Interviewer: The target is DNA-directed RNA polymerase subunit Rpo4, from the TACK group: MKILKLKEVTLPTVKELLEERQQRAPLEPYQSSALHHASRFAKLPPDKAESLVKELVESFKMSRATAIQIANTMPSSIPELRTILARETKVFLTEDLEKMLNIIASYST

The starting minibinder is: SIEENVEYPDGDSEEEADQIVEDFLRDNPSGRISSVRWFLAIVEDDDGNERPRILFRIRIEYIEGGRPRIVNHNYPIETDLDYDDVLRRLQ

Structure prediction before any mutation:
């Protein structure tokens, strides 16, 4: 299998895509398991999750992969956020982490 | 990037994929799933047909011989998604 185009997506987007697919025909067992996972763990509507990803990437210059992990898990504490950011090469100050949490919280409703 | 070079097997049932992960974790009791990542893709199959796929990657951290190790398990989900809708989302 050769990949021609690839983009990492949020869990809310996976949920949306599989729900749309389910409207046309029953899901195969693996597709059903993926929908169950995405439905259980998705925390935002897909548009809000994508907007949060774009804001985090633009405002803090983090990778899209890391921003997606934030949008999927919606961390609420500095330790949780540090764990997610540990793979970034850039060092973030505590002030930056607090700004990130405020932005994340603003998407929670 | 590194994600572009990751191999994904051709579509199989999720029961087979789940069994492979369960067997790995049973054989490596120190193993923990550290991330699950999801991708939207257009792939070319062996016949040259372009197909939309959802791809996912399970990252497992474990200890082997006293050293930390990482393995990624990569799986396609065969989908009947609309090709033009997927192309639009890949923009």
């Amino acid at each position: 299998m050769k990949i021609l185009k690839l983009k990492e997506v949020t869990l809310p987007t996976v949920k949306e895509l599989l729900e749309e697919r389910q409207q046309r025909a029953p899901l195969e067992p693996y597709q059903s398991s993926a929908l169950h996972h995405a439905s259980r763990f998705a925390k935002l509507p897909p548009d809000k999750a994508e907007s949060l990803v774009k804001e985090l990437v633009e405002s803090f210059k983090m990778s899209r992969a890391t921003a997606i992990q934030i949008a999927n898990t919606m961390p609420s504490s500095i330790p949780e956020l540090r764990t997610i950011l540990a793979r970034e090469t850039k060092v973030f100050l505590t002030e930056d982490l607090e700004k990130m949490l405020n932005i994340i919280a603003s998407y929670s409703t | 990037s590194i994600e572009e070079n990751v191999e994904y097997p051709d579509g199989d049932s999720e029961e087979e994929a789940d069994q492979i992960v369960e067997d790995f974790l049973r054989d490596n009791p120190s193993g923990r799933i550290s991330s699950v990542r999801w991708f939207l893709a257009i792939v070319e199959d062996d016949d040259g047909n372009e197909r939309p796929r959802i791809l996912f990657r399970i990252r497992i951290e474990y200890i082997e011989g006293g050293r930390p190790r990482i393995v990624n398990h990569n799986y396609p989900i065969e989908t009947d998604l609309d090709y033009d809708d997927v192309l639009r989302r890949l923009q």

Designer: Every structure and binding outcome here comes from computation rather than measurement.

Interviewer: In which direction do lysine in place of the binder's Trp38 and aspartate in place of its Ile42 push binding?

Designer: Sharply downward, the prediction says. Both keep their backbone hydrogen bonds to the target. But Trp38 rests against target Leu11, Val14, Ala34 and His37, of which lysine keeps only Val14, and aspartate gives up packing against target Lys5. Charged groups probably make poor substitutes for this nonpolar bulk.

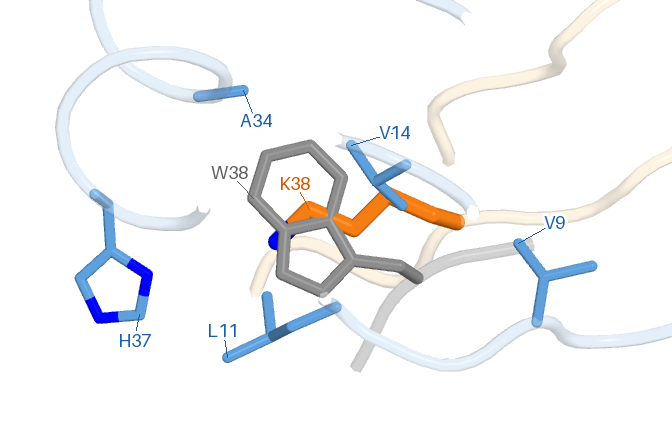
Lysine (orange) in place of Trp38 (gray), with target Val9, Leu11, Val14, Ala34 and His37 in blue. These views use one predicted model apiece and draw its polar contacts as dashes; the description keeps to bonds found in a majority of the models.

Interviewer: Does the mutant with aspartate in place of Leu40 and isoleucine in place of Phe56 hold on more tightly?

Designer: Seemingly not; its predicted grip stays similar, and the baseline stands. Aspartate adds contact with target Val9, while isoleucine only grazes target Tyr30, where phenylalanine nestled. The gain and loss may cancel.

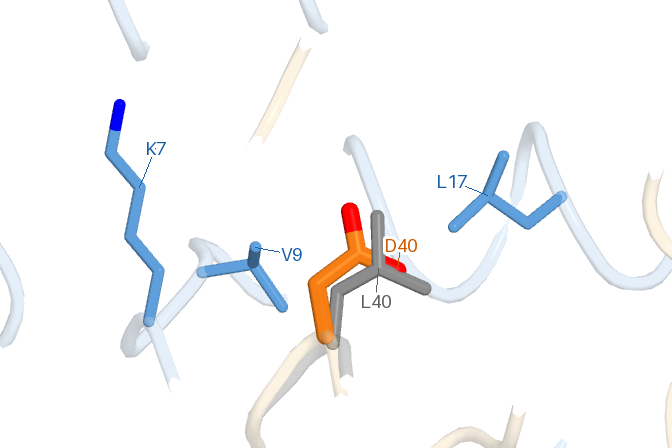
Aspartate in place of Leu40, with target Lys7, Val9 and Leu17.

Interviewer: Is methionine in place of Trp38, with phenylalanine in place of Tyr75, enhancing, neutral or detrimental?

Designer: Detrimental, as modelled. Methionine keeps most of tryptophan's partners but loses target Ala34, so a flexible chain may fill this site less well than a broad ring. Neither residue at binder position 75 touches the target steadily.

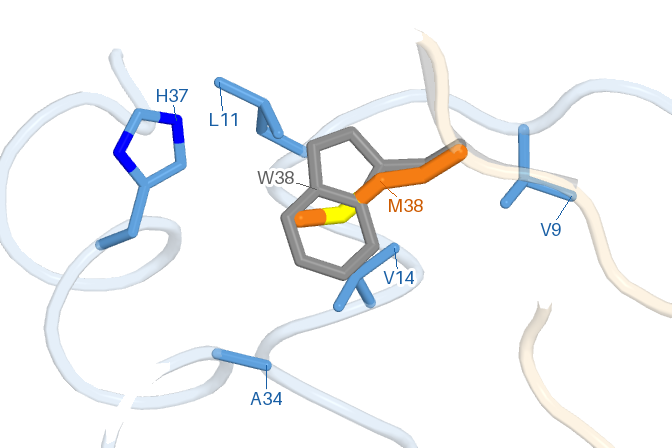
Methionine in place of Trp38, with target Leu11, Val14, Ala34 and His37.

Interviewer: Characterise the outcome of arginine in place of Phe39 and alanine in place of Glu44.

Designer: Greatly impaired binding is predicted. Arginine still lies along target Leu6, Lys7 and Glu8, and alanine keeps glutamate's partners, so local contacts don't explain it. Elsewhere, some packing against target Met1 and Ile3 disappears.

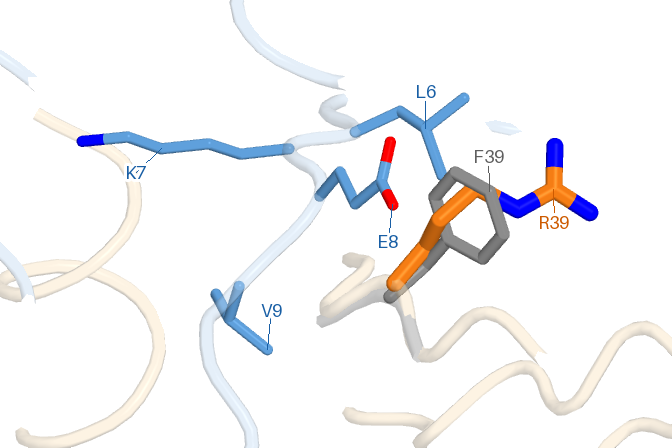
Arginine in place of Phe39, with target Leu6, Lys7 and Glu8.

Interviewer: Do valine in place of Glu7 and leucine in place of Asp12 weaken the interaction?

Designer: No, it is predicted to tighten, and this becomes the baseline. Neither acid had a steady target contact. Valine now sits against target Met1 and Ile3, nonpolar partners that should suit it, while leucine, in a loop, just brushes target Tyr30. Either mutation could contribute.

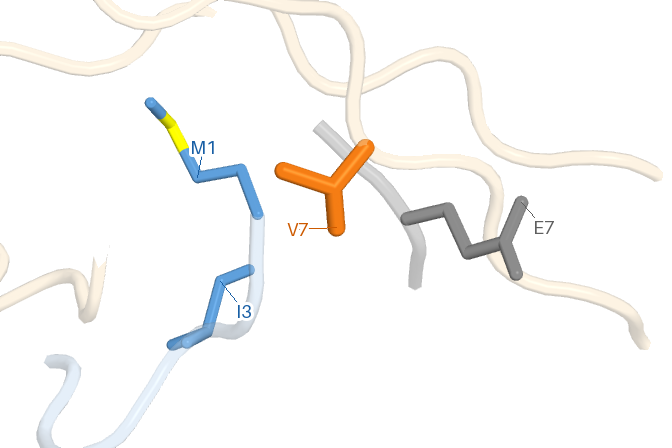
Valine in place of Glu7, with target Met1 and Ile3.

Interviewer: With isoleucine in place of Leu40 and aspartate in place of Thr79, does the mutant retain, exceed or fall short of baseline binding?

Designer: It exceeds it in the prediction, and both carry forward. Isoleucine, whose branched shape favors strands, keeps the backbone bond to target Lys7 and adds packing there and against Val9. Aspartate scarcely meets the target, but neighboring binder Glu78 gains a salt bridge to target Arg21.

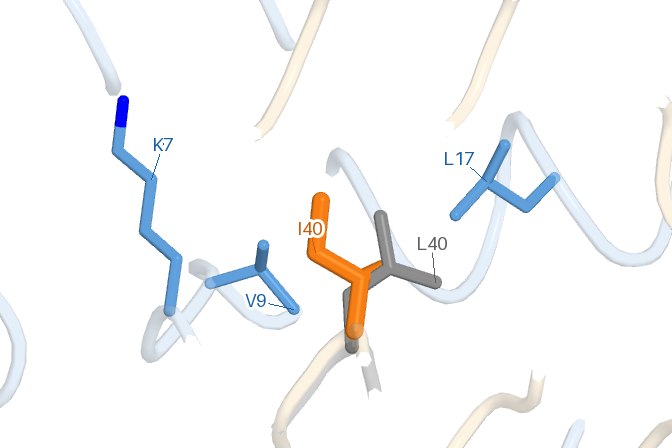
Isoleucine in place of Leu40, with target Lys7, Val9 and Leu17.

Interviewer: Which way do asparagine in place of Asp10 and isoleucine in place of Phe39 push binding?

Designer: Downward, as computed. Asparagine loses a faint contact with target Met1. Isoleucine meets the same target residues as phenylalanine, though perhaps less fully than a flat ring, and nearby binder Ile42 and Val43 lose some packing.

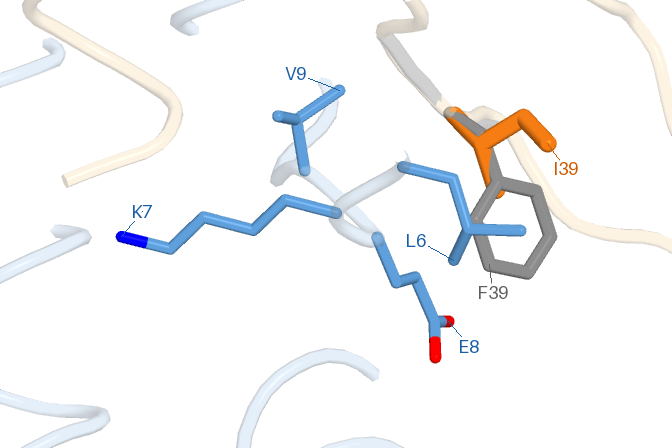
Isoleucine in place of Phe39, with target Leu6, Lys7 and Glu8.

Interviewer: Does the binder hold more tightly with asparagine in place of Phe39 and tryptophan in place of Ile42?

Designer: Seemingly not; its modelled grip loosens greatly. Small, polar asparagine loses target Leu6, while tryptophan trades packing against target Leu4 for Lys7. Leaving those leucines less covered may be the cost.

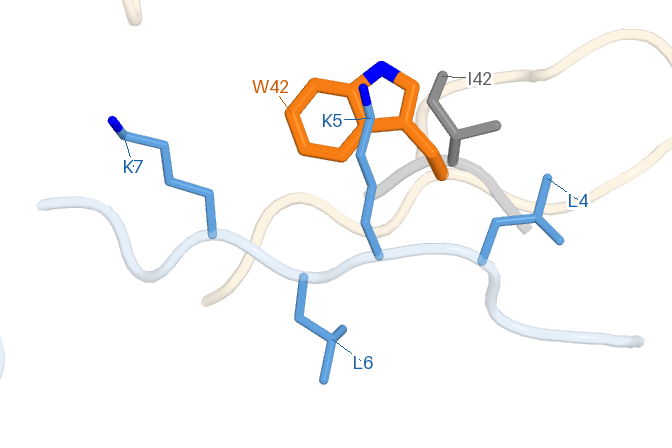
Tryptophan in place of Ile42, with target Leu4, Lys5, Leu6 and Lys7.

Interviewer: How would you classify phenylalanine in place of Trp38 with leucine in place of Arg89?

Designer: Detrimental to predicted affinity. Phenylalanine keeps tryptophan's partners and adds target His37. Leucine, on a binder helix, gains target Thr13 but forfeits arginine's salt bridge to target Glu16. The lost charge pair or the smaller ring could be responsible.

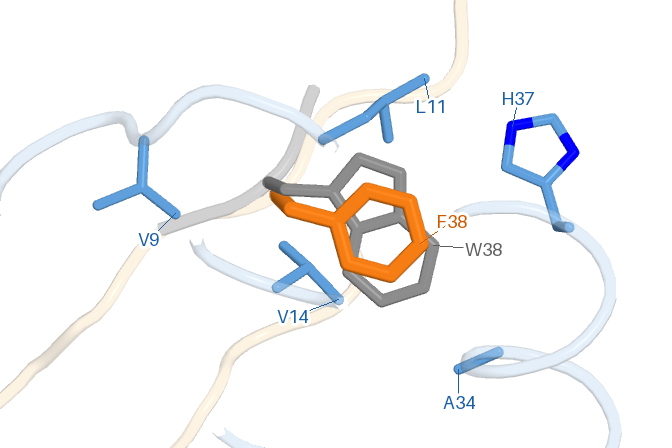
Phenylalanine in place of Trp38, with target Leu11, Val14, Ala34 and His37.

Interviewer: What is the outcome of methionine in place of Val7 and isoleucine in place of Glu14?

Designer: Essentially unchanged binding is expected, so neither is kept. Methionine covers target Met1 and Ile3 as valine does. Isoleucine exchanges contact with target Tyr30 and a hydrogen bond to Ser33 for packing against Ala34 and His37, apparently an even trade.

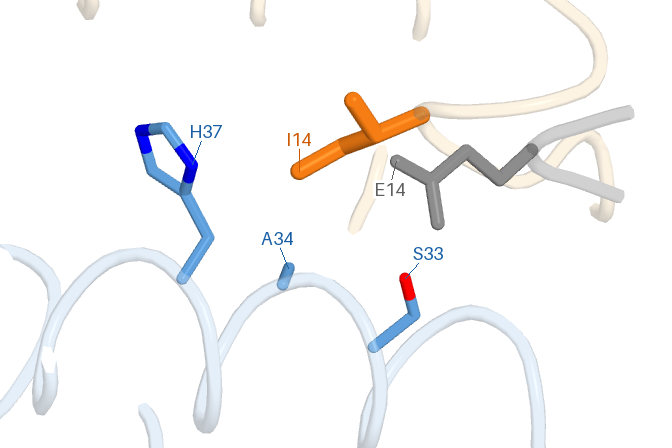
Isoleucine in place of Glu14, with target Ser33, Ala34 and His37, the old binder overlaid on the new pose.

Interviewer: Do tryptophan in place of Asp45 and glutamate in place of Leu81 weaken the interaction?

Designer: Yes, severely, in the model. Tryptophan settles against target Met1, which aspartate only skimmed, and glutamate loses leucine's slight touch on target Arg24. The binder shifts and loses contacts with target Ile3, Tyr30 and Ser33, which may outweigh the gain.

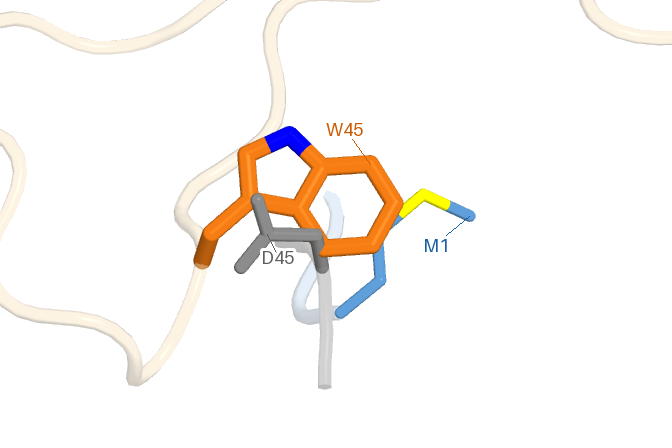
Tryptophan in place of Asp45, with target Met1.

Interviewer: With tyrosine in place of Ser13 and valine in place of Asp45, how does binding compare with the baseline?

Designer: It is predicted to fall far short. The original residues only graze target Tyr30 and Met1, respectively. The mutant cannot be placed reliably on the target, so contacts offer no explanation.

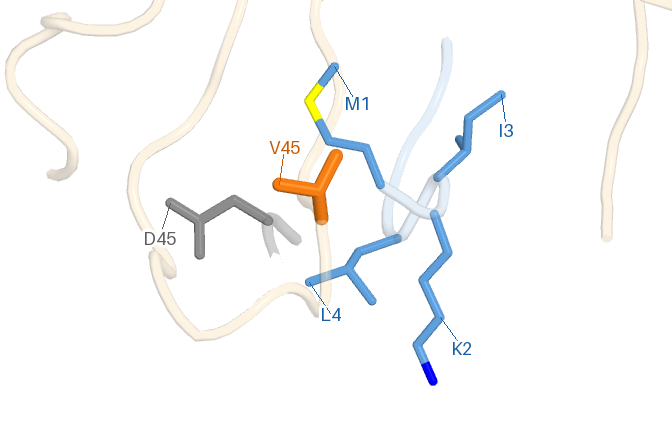
Valine in place of Asp45, with target Met1 through Leu4, the mutant overlaid on the earlier pose.

Interviewer: Where do isoleucine in place of Trp38 and tryptophan in place of Phe39 push binding?

Designer: Steeply downward, by prediction. Isoleucine lies against target Val9 and Leu11 but loses Val14 and Ala34, perhaps for lack of reach. Tryptophan keeps phenylalanine's partners, yet the binder moves and its Val7 leaves target Met1 and Ile3.

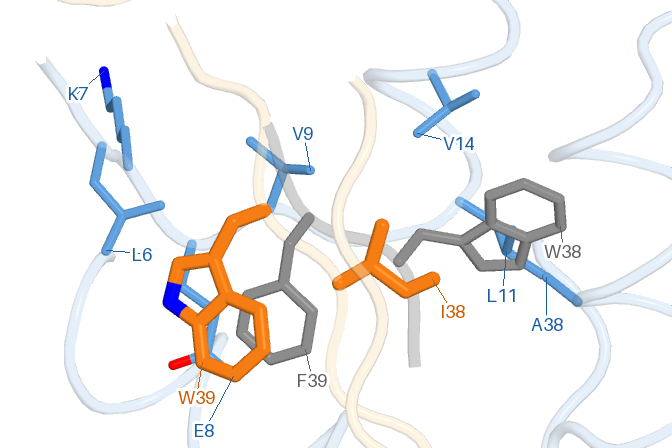
Isoleucine in place of Trp38 and tryptophan in place of Phe39, with target Leu6 through Val9, Leu11 and Val14, the old binder overlaid on the new pose.

Interviewer: Does the mutant with leucine in place of Ile54 and leucine in place of Glu78 hold on more tightly?

Designer: Seemingly yes, as computed, and it becomes the baseline. Binder position 54 moves from target Leu17 and Leu18 to Val14. Binder Leu78 takes over those leucines and still lies along target Arg21, without glutamate's salt bridge. Together they plausibly cover this nonpolar helix face better.

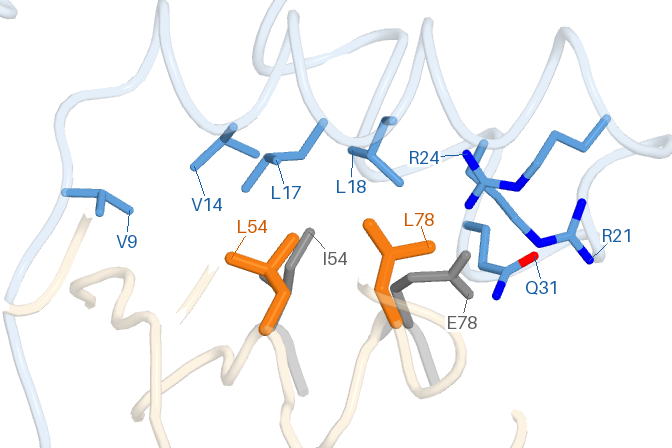
Leucines in place of Glu78 and Ile54, with target Val14, Leu17, Leu18 and Arg21.

Interviewer: Is the interaction weakened by tryptophan in place of Pro9 and leucine in place of Ile42?

Designer: Yes, the modelled interaction weakens. Tryptophan loses proline's glancing contact with target Met1. Leucine keeps the backbone bonds but stops packing against target Leu4, suggesting that shape matters here as well as greasiness.

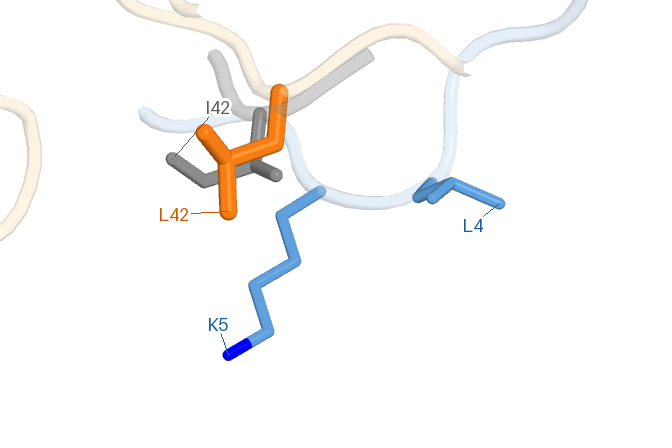
Leucine in place of Ile42, with target Leu4 and Lys5.

Interviewer: Does the mutant with tyrosine in place of Glu44 and methionine in place of Asp45 retain, exceed or fall short of baseline binding?

Designer: It falls far short in the prediction. Methionine gains packing along target Lys2, Ile3 and Leu4, but the backbone bond from binder position 44 moves from target Lys2 to Lys5. The paired strands appear to slip out of their earlier alignment.

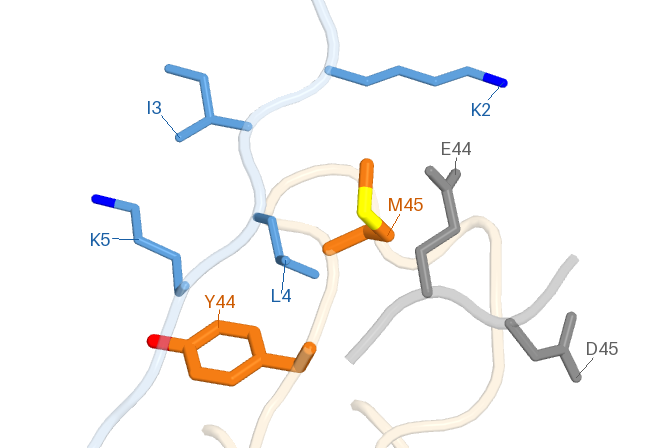
Tyrosine in place of Glu44 and methionine in place of Asp45, with target Lys2 through Lys5, the old binder overlaid on the new pose.

Interviewer: In which direction do valine in place of Pro9 and histidine in place of Arg37 move binding?

Designer: Downward, the model suggests. Arginine's salt bridge to target Glu8 becomes a hydrogen bond from mostly uncharged histidine, probably a weaker attraction. Valine finds no steady partner, and binder Val7 loses target Met1 and Ile3.

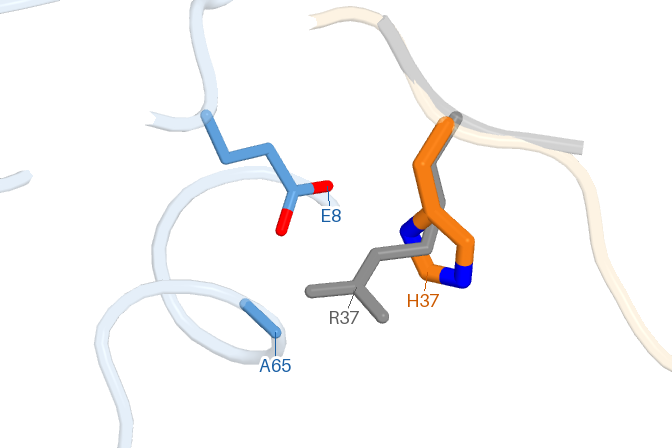
Histidine in place of Arg37, with target Glu8 and Ala65.

Interviewer: Is the grip tighter with histidine in place of Glu14 and proline in place of Leu78?

Designer: Seemingly not; it is predicted to loosen greatly. Histidine makes fuller contact with target Tyr30, and proline gains a backbone hydrogen bond to target Gln31. But leucine's packing against target Leu17, Leu18 and Arg21 is gone, and proline generally suits strands poorly.

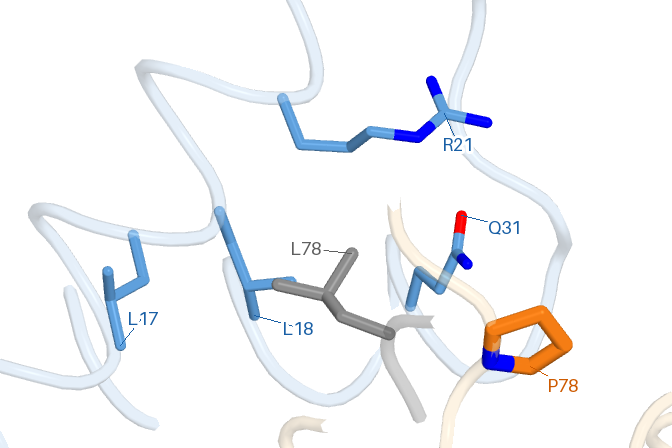
Proline in place of Leu78, with target Leu17, Leu18, Arg21 and Gln31.

Interviewer: Classify tyrosine in place of both Ala41 and Asp46: enhancing, neutral or detrimental?

Designer: Detrimental to computed affinity. Binder Tyr41 keeps target Leu6 and reaches Ile3, while position 46 still hardly meets the target. Binder Val7 loses target Met1 and Ile3, so the large ring may displace existing packing.

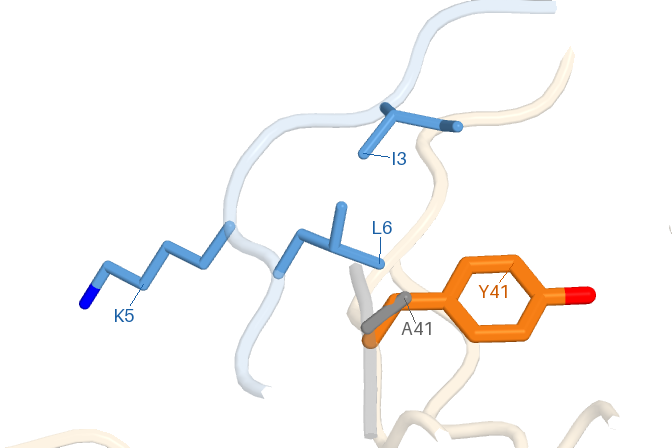
Tyrosine in place of Ala41, with target Ile3, Lys5 and Leu6.

Interviewer: Which design ranks best overall?

Designer: The one carrying Val7, Leu12, Ile40, Leu54, Leu78 and Asp79. Its interface is confidently modelled, and its predicted binding is far better than the start's. Its sequence is: SIEENVVYPDGLSEEEADQIVEDFLRDNPSGRISSVRWFIAIVEDDDGNERPRLLFRIRIEYIEGGRPRIVNHNYPILDDLDYDDVLRRLQ

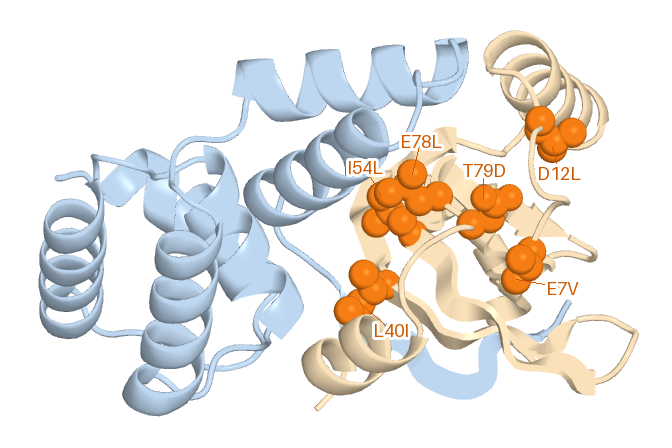
The whole final complex, with the target pale blue, the binder pale orange and side chains that differ from the start as orange spheres.

Interviewer: What does this target want from a binder?

Designer: The predictions favor a binder strand, positions 38 to 44, whose backbone pairs with the target between Lys2 and Val9. Since the mutations come in pairs, individual preferences are inferences. Along that strand they point to arginine at 37 for target Glu8, tryptophan at 38 against the target's helices, phenylalanine at 39, isoleucine at 40 and 42, and something small at 41.

Around it, they favor a nonpolar residue at binder position 7 for target Met1 and Ile3, leucines at 54 and 78 for target Val14, Leu17 and Leu18, and arginine at 89 for target Glu16. They argue against shrinking or charging the binder's aromatic residues at 38 and 39, proline at 78, and nonpolar replacements for its Asp45. An added contact seems worth little if it unsettles how the binder sits on the target.